# Redesigning a Minibinder Against a Corynebacterium Reductase Subunit

The target was the 3-ketosteroid-9-alpha-hydroxylase reductase subunit from Corynebacterium.

Target sequence: MKHIAVVDGVEYEFEWPADMTLLDAMLAVDIPAHYSCMEGHCGTSQLTLSGGPSHMLANEVLGKFEVAQESQVLACQAIRDGEGPYRAVYE

Starting minibinder: GPPYLSIEELARRLHRALKREDYREAIRIADRMIREYPEYAEMVREIRNYAEAVIEDGEVSEEDYRIYRRALRKLRKAMWREAAAAR

Structure prediction before any mutation:
């Protein structure tokens, strides 16, 4: 299943294995994703994720409203819980 | 001199304080960031203003929340640019 990432206005396709974080899936195909710590405490991998359910392994950054109402996730911590297709957008 | 803290470590502490809703701590960290890293002052001041408003009123307008959220995104993007430049 191909999913879509948008980085700096450019669309990329990627595959997202169920046991892989969103960030690792994007980096596997050299998408220029934004990140720094990869530990869920810096917030630099924040993006808008749509297309299906997901959860984060850790989150020291995003508030409940951002996650629940604005579909924000930390890409470095996001694991998909559905099949998609997902769309991941760096704003 | 005083202990060195990077902008990255201060931002981490700021995020943690905000997530825990410890707005007095968030203000203290924000004030230090503004003083020590003036290039981040505009976006950090907007975050500080939100924390202060929550303490004083217990809730804020939707517009004030949007300004705050935009400031957080600006800070996170600036932090990414700093990390990318160091790589």
């Amino acid at each position: 299943m191909k999913h879509i990432a948008v980085v700096d206005g450019v669309e990329y396709e990627f595959e997202w294995p169920a046991d892989m974080t969103l960030l690792d899936a994007m980096l596997a195909v050299d998408i220029p994703a934004h990140y720094s710590c990869m530990e869920g405490h810096c917030g630099t991998s924040q993006l808008t994720l749509s297309g299906g359910p997901s959860h984060m392994l850790a989150n020291e950054v995003l508030g409940k409203f951002e996650v629940a109402q604005e579909s924000q996730v930390l890409a470095c911590q996001a694991i998909r819980d559905g099949e998609g297709p997902y769309r991941a957008v760096y704003e | 001199g005083p202990p060195y803290l990077s902008i990255e470590e201060l931002a981490r502490r700021l995020h943690r304080a905000l997530k825990r809703e410890d707005y007095r701590e968030a203000i203290r960290i924000a004030d230090r960031m503004i003083r020590e890293y003036p290039e981040y002052a505009e976006m950090v001041r907007e975050i500080r203003n939100y924390a202060e408003a929550v303490i004083e009123d217990g809730e804020v307008s939707e517009e004030d929340y949007r300004i705050y959220r935009r400031a957080l995104r600006k800070l996170r993007k600036a932090m990414w640019r700093e990390a990318a430049a160091a790589r």

All structures and binding effects described here came from computation, not measurement.

## Round 1

With W80T + A83S, binding to the target was predicted to be poorer. In the binder's fourth helix, Trp80 had rested against target His34, Tyr35 and Thr44, while Ala83 had grazed target Ser36. The variant could not be placed reliably. Threonine probably covered less of this patch than the broad indole ring, although the two substitutions were not separated. The starting design was kept.

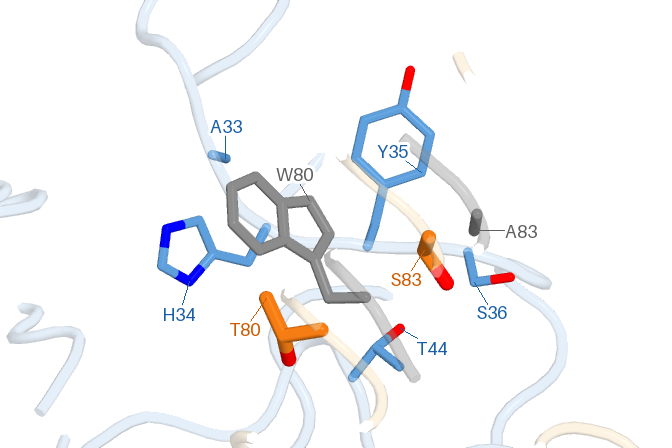
W80T + A83S, with old side chains in gray, new ones in orange, and target residues including His34, Tyr35, Ser36 and Thr44 in blue. Throughout, dashed lines are the polar contacts of just the one model drawn; some don't hold up in repeat predictions, and the text doesn't count them.

## Round 2

What R12K + R87V produced was weaker predicted binding, and the pair was dropped. Arg12, in the binder's first helix, had leaned on target His41, and the terminal Arg87 had brushed target Tyr35. No dependable complex emerged. Lysine preserved the charge at position 12, but may have met the histidine ring less well than arginine's flat guanidinium group.

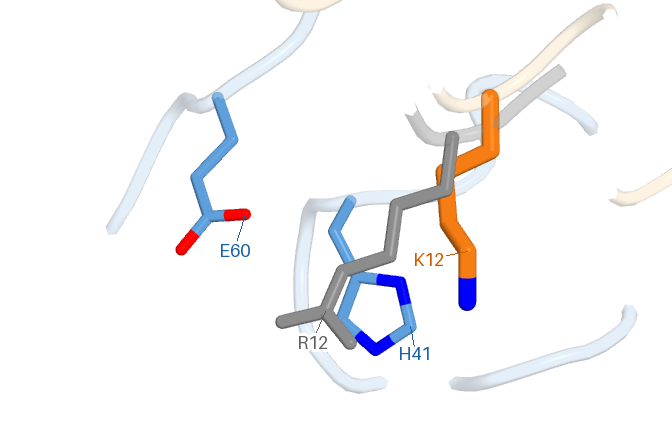
R12K beside target His41 and Glu60.

## Round 3

Per the model, R16A + Y65M + R73L probably impaired recognition of the target. Binder Tyr65 had lain against target Phe65. Binder Arg16 had only skimmed target Glu60, as Arg73 had target Gln46, Gln72 and Glu91. The variant gave up an aromatic ring and positive charge near acidic residues, but its uncertain placement left the cause open. It was discarded.

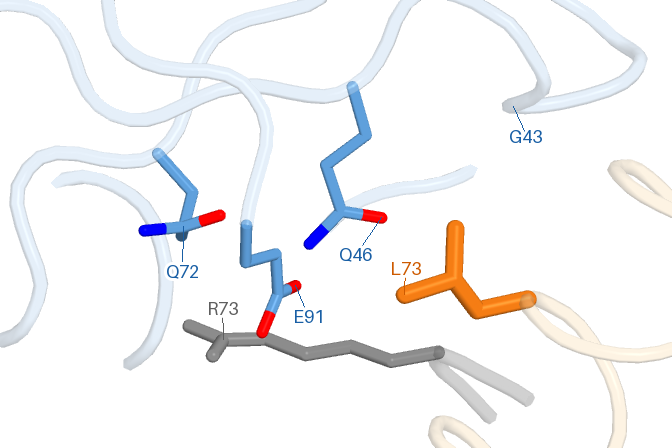
R73L near target Gln46, Gln72 and Glu91.

## Round 4

R66E + M79L + W80Y was a predicted gain for binding and became the best design so far. All three sites lay in the fourth helix. Binder Tyr80 retained target His34 and Thr44 but lost Tyr35. Binder Leu79 lightly touched target Thr44, as methionine had, and also Cys42. Binder Arg66 had lacked a steady partner, and its replacement put a negative charge near target Glu70, normally an unfavorable arrangement. These contacts did not explain the gain.

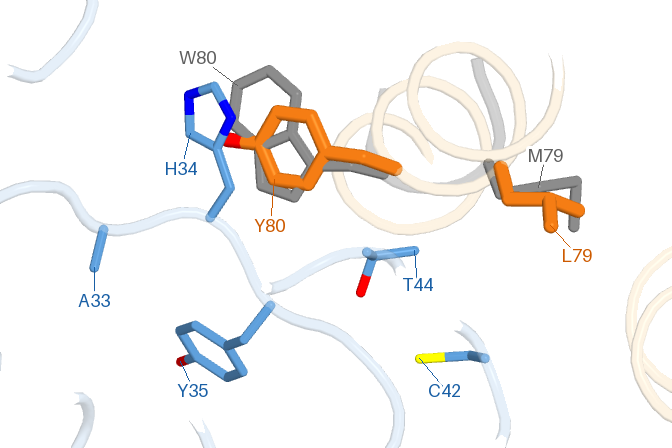
M79L + W80Y with target His34, Tyr35, Cys42 and Thr44.

## Round 5

The computed effect of R12K + H15V + I55S on binding was strongly negative, and the set was rejected. Binder Arg12 had contacted target His41 and now formed a salt bridge with Glu60, while binder His15 had covered target Val61. Ile55, in the third helix, had made no lasting contact. The variant found no convincing position, perhaps because the first helix fitted less well.

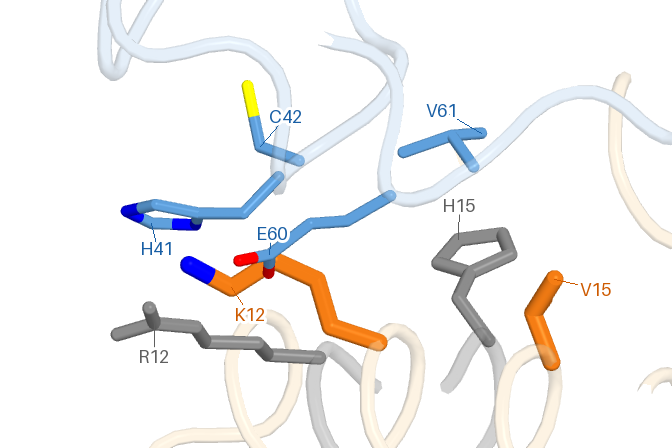
R12K + H15V laid onto the earlier design's pose, near target His41, Glu60 and Val61.

## Round 6

With R12N + R73T, binding was expected to be far poorer, so neither was kept. The substitutions removed the binder arginines that had met target His41 and Glu60 from position 12 and target Gln46 from position 73. No trustworthy structure resulted. Both replacements were short and neutral, so lost reach and charge were plausible causes.

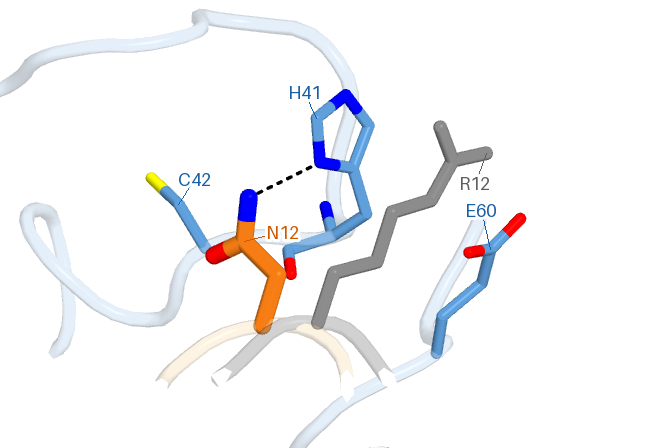
R12N beside target His41, Cys42 and Glu60.

## Round 7

R76P + L79E produced much weaker modelled binding and was set aside. Binder Arg76 had touched target Gly43 and Val61, hydrogen-bonded to Gln46 and paired with target Glu66. Binder Leu79 had grazed target Cys42 and Thr44. The new complex was uncertain, but proline could not supply arginine's polar interactions and may have distorted the helix, while glutamate put a charge at a formerly nonpolar site.

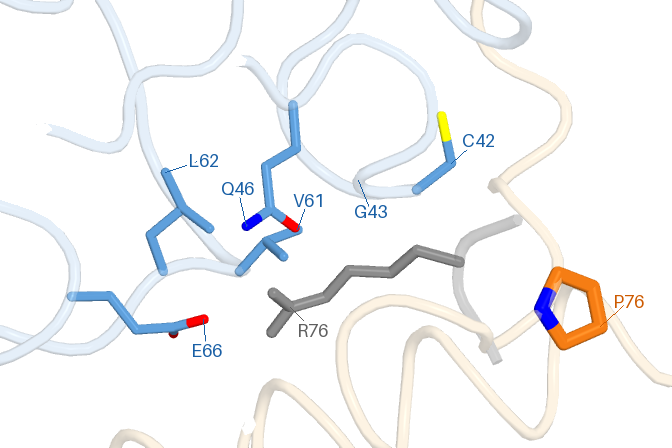
R76P superimposed on the earlier design's pose, with target Gly43, Gln46, Val61 and Glu66.

## Round 8

According to the model, R12K + Y65F + Y80F probably impaired recognition severely. The substitutions were chemically conservative, yet the variant had no reliable pose and was dropped. The binder tyrosines facing target Phe65 (position 65) and His34 and Thr44 (position 80) lost only their hydroxyls. R12K had now appeared in three losses, which cast suspicion on lysine beside target His41 and Glu60 without isolating it.

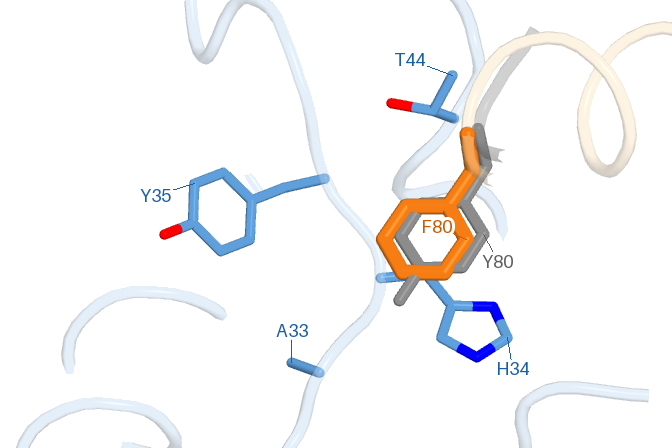
Y80F near target His34, Tyr35 and Thr44.

## Round 9

H15V + K77R + Y80W was a large predicted loss for binding and was not retained. Binder His15 had contacted target Val61, Lys77 had brushed target Glu91, and Tyr80 had met target His34 and Thr44. The new contacts could not be established. Valine, shared with round 5, was a reasonable suspect, being short and relatively unfavorable in helices.

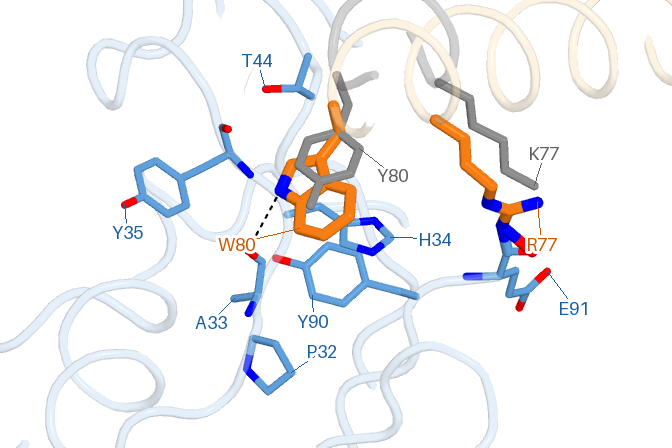
K77R + Y80W with target His34, Tyr35, Thr44 and Glu91.

## Round 10

The modelled effect of R76K + L79F on binding was sharply negative, leaving the round 4 design in place. No credible pose was found. Lysine may have been unable to engage target Gln46 and Glu66 together as binder Arg76 had. Alternatively, phenylalanine may have crowded target Cys42 and Thr44.

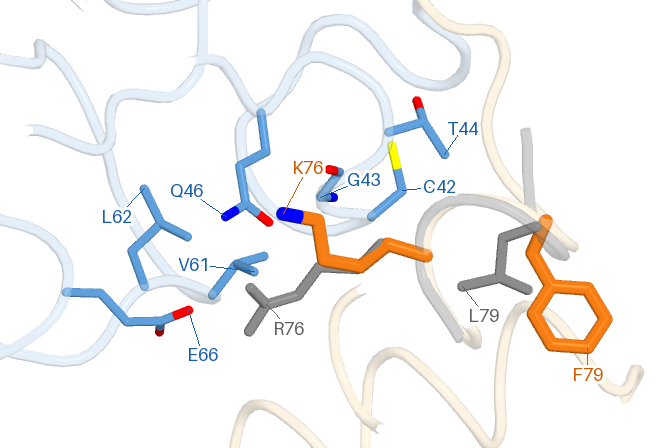
R76K + L79F laid onto the earlier design's pose, near target Cys42, Thr44, Gln46 and Glu66.

## Round 11

With K19Q + Y80W, binding was predicted to be better, and both substitutions were carried forward. Binder Lys19 had lain against target Asn59 and Glu60 and hydrogen-bonded to the Leu62 backbone. The amide of Gln19 bonded to the backbones of both Asn59 and Leu62, and its side chain touched Glu60 and Val61. Meanwhile, the restored binder Trp80 regained target Tyr35. Either the closer fit to the loop or the larger ring could have helped.

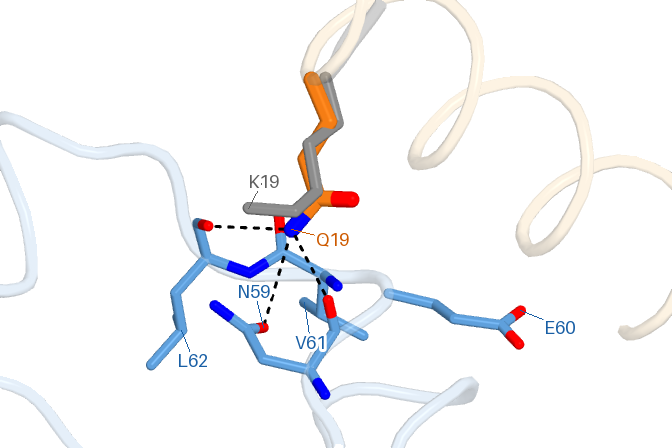
K19Q beside target Asn59, Glu60, Val61 and Leu62.

## Round 12

What H15R + R73L produced was tighter predicted binding, making this the best design so far. Binder Arg15 kept histidine's contact with target Val61 and added hydrogen bonds to that residue's backbone and to Gln46, plus a salt bridge with target Glu66. Binder Leu73 lay against target Glu91, whereas arginine had met Gln46.

Elsewhere, binder Arg87 gained target Tyr35, Arg12 lost its bridge to target Glu60, and Arg76 lost target Gly43 and Glu66. Arg15 thus appeared to take over an acidic partner from Arg76, although its own contribution was not isolated.

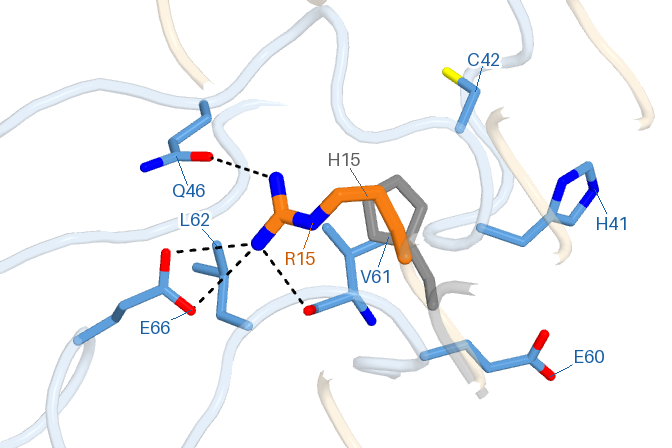
H15R with target Gln46, Val61 and Glu66.

## Round 13

Per the model, R12Y + K77R probably left recognition about the same, and the pair was not adopted. Binder Tyr12 still touched target His41, but exchanged arginine's hydrogen bond there for one to Glu60 and spread across Glu60 and Val61. Binder Arg77 bonded to the backbone of target Glu91, as lysine had. Broader contact brought no evident net benefit.

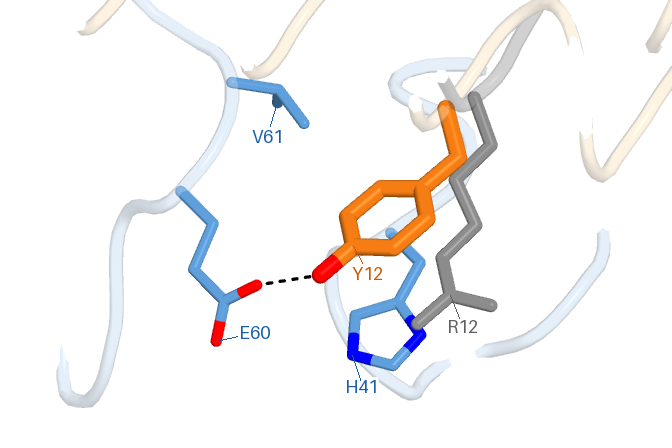
R12Y beside target His41, Glu60 and Val61.

## Round 14

R76Y + W80L + A83I was a heavy loss for computed binding and was rejected. In the fourth helix, Arg76 had bonded to target Gln46, Trp80 had covered target His34 and Thr44, and Ala83 had skimmed target Tyr35 and Ser36. The variant could not be positioned with confidence. A lost hydrogen bond, a missing ring at 80 or extra bulk at 83 might each have contributed.

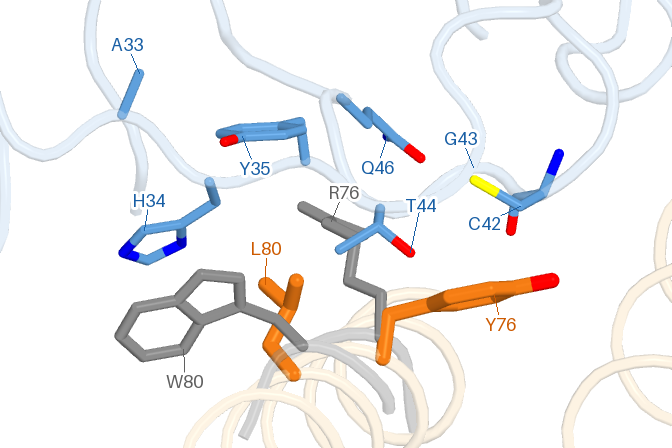
R76Y + W80L superimposed on the earlier design's pose, with target His34, Thr44 and Gln46.

## Round 15

The predicted effect of E46D + L72M + L73R on binding was strongly negative, so none was kept. Binder position 46 had no steady contact before or after. Met72 lost leucine's slight touch on target Glu66, and Arg73 still met target Glu91. Across the binder, Arg15 lost its bridge to target Glu66 and Gln19 its bond to the target Asn59 backbone. The damage may therefore have been indirect, through a change in how the first helix sat.

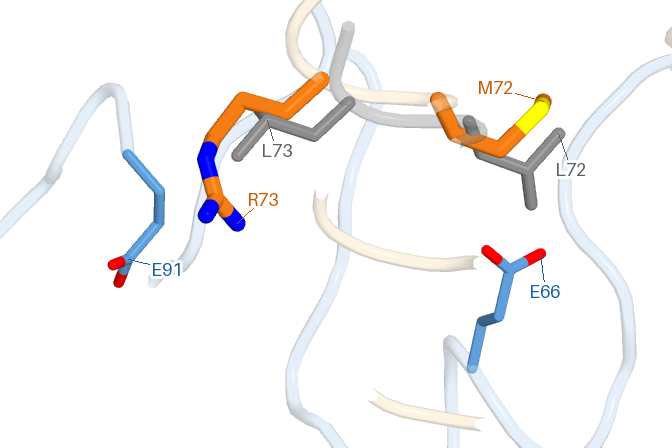
L72M + L73R near target Glu66 and Glu91.

## Round 16

With R16E + W80Y, binding was expected to be much poorer, and the variant, which lacked a dependable pose, was discarded. Binder Arg16 had rested on target Glu60, and Trp80 on target His34 and Thr44. Because Tyr80 had been tolerated in round 4, repulsion between binder Glu16 and target Glu60 seemed the likelier explanation.

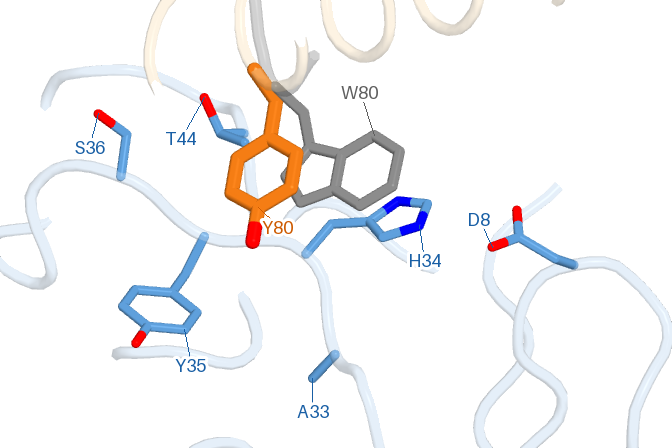
W80Y beside target His34, Tyr35 and Thr44.

## Round 17

R12Y + Q19A produced tighter modelled binding and became the best design so far. Binder Tyr12 again traded the hydrogen bond to target His41 for one to Glu60, its ring contacting both residues and Val61. Binder Ala19 kept only target Val61, giving up Glu60, Leu62 and the bond to the Asn59 backbone. Comparison with round 13 suggested that the small side chain helped, perhaps jointly with tyrosine, but K77R could have masked a benefit in that round.

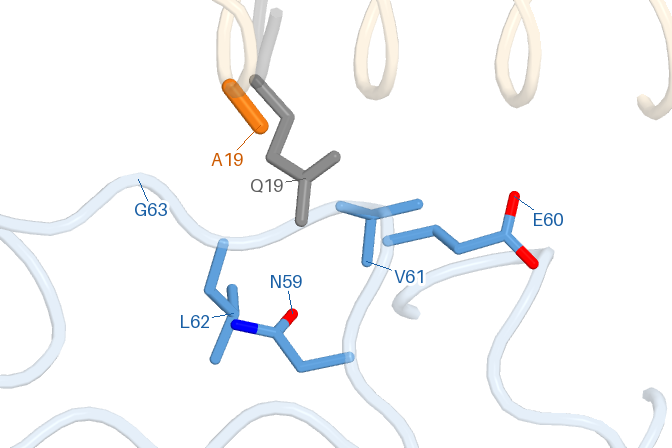
Q19A with target Asn59, Glu60, Val61 and Leu62.

## Round 18

In the model, R15V + A86L probably impaired recognition greatly, and the pair was dropped. No reliable complex emerged. Binder Ala86 had lacked a steady partner, whereas Arg15 had engaged target Gln46, Val61 and Glu66. Valine could supply neither the hydrogen bonds nor the salt bridge, making position 15 the more plausible source of the loss.

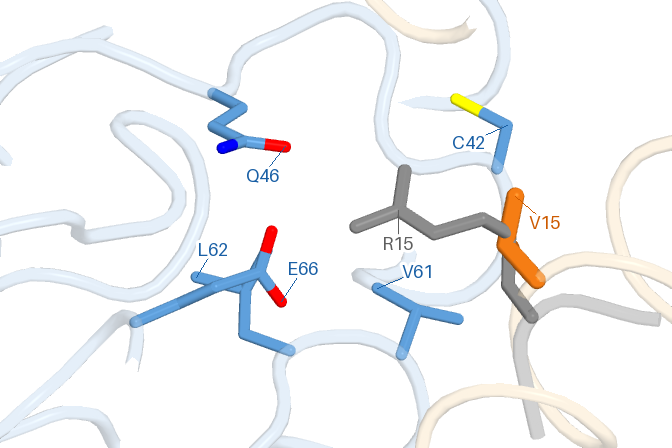
R15V near target Gln46, Val61 and Glu66.

## Round 19

Y12Q + W80I was a large predicted loss for binding and was not kept. Binder Gln12 hydrogen-bonded to target His41 and touched Cys42, but lost tyrosine's contacts with Glu60 and Val61. Binder Ile80 still met target His34 and Thr44, though with a smaller side chain. Removing either aromatic surface could have accounted for the result.

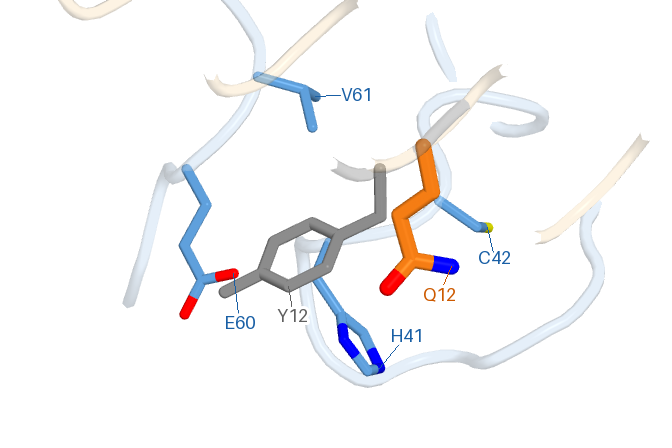
Y12Q beside target His41, Cys42, Glu60 and Val61.

## The final design

The round 17 design was the best overall, with a confidently modelled interface and far better predicted binding than the start. Its net substitutions were R12Y + H15R + K19A + R66E + R73L + M79L.

Final sequence: GPPYLSIEELAYRLRRALAREDYREAIRIADRMIREYPEYAEMVREIRNYAEAVIEDGEVSEEDYEIYRRALLKLRKALWREAAAAR

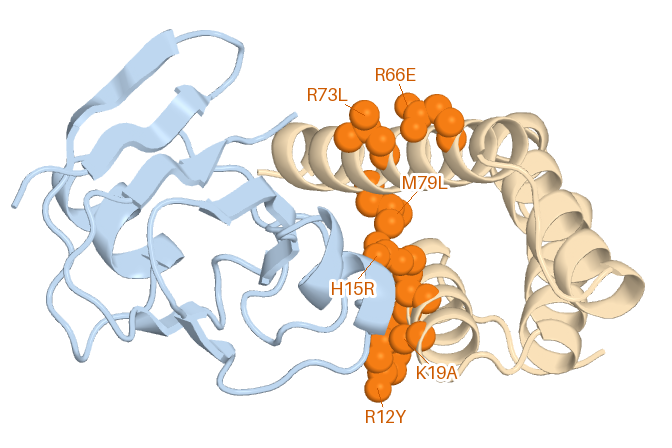
The final complex, with the target in pale blue, the binder in pale orange and side chains that differ from the start as orange spheres.

## What the target wants from a binder

On the first helix, the predictions favored side chains that complemented the target loop around Glu60 and Val61. Tyr12 offered a ring to target His41 and Val61 and a hydroxyl to Glu60. Arg15 linked target Gln46, Glu66 and the Val61 backbone, Arg16 paired with target Glu60, and a small Ala19 sufficed against target Val61.

On the fourth helix, they favored Arg76 at target Gly43 and Gln46, and tryptophan or, in one setting, tyrosine at position 80 against target His34 and Thr44. In the final model, binder Tyr65 met target Phe65 and Glu70, while binder Arg69, Leu73 and Lys77 gathered around target Glu91. Binder Leu79 and Ala83 added nonpolar contact with target Thr44 and Ser36, respectively.

Because substitutions always came in groups, these preferences remained inferences. The predictions disfavored designs with lysine, asparagine or glutamine at binder position 12, valine at 15, glutamate at 16, any tested replacement for Arg76, or a nonaromatic residue at 80.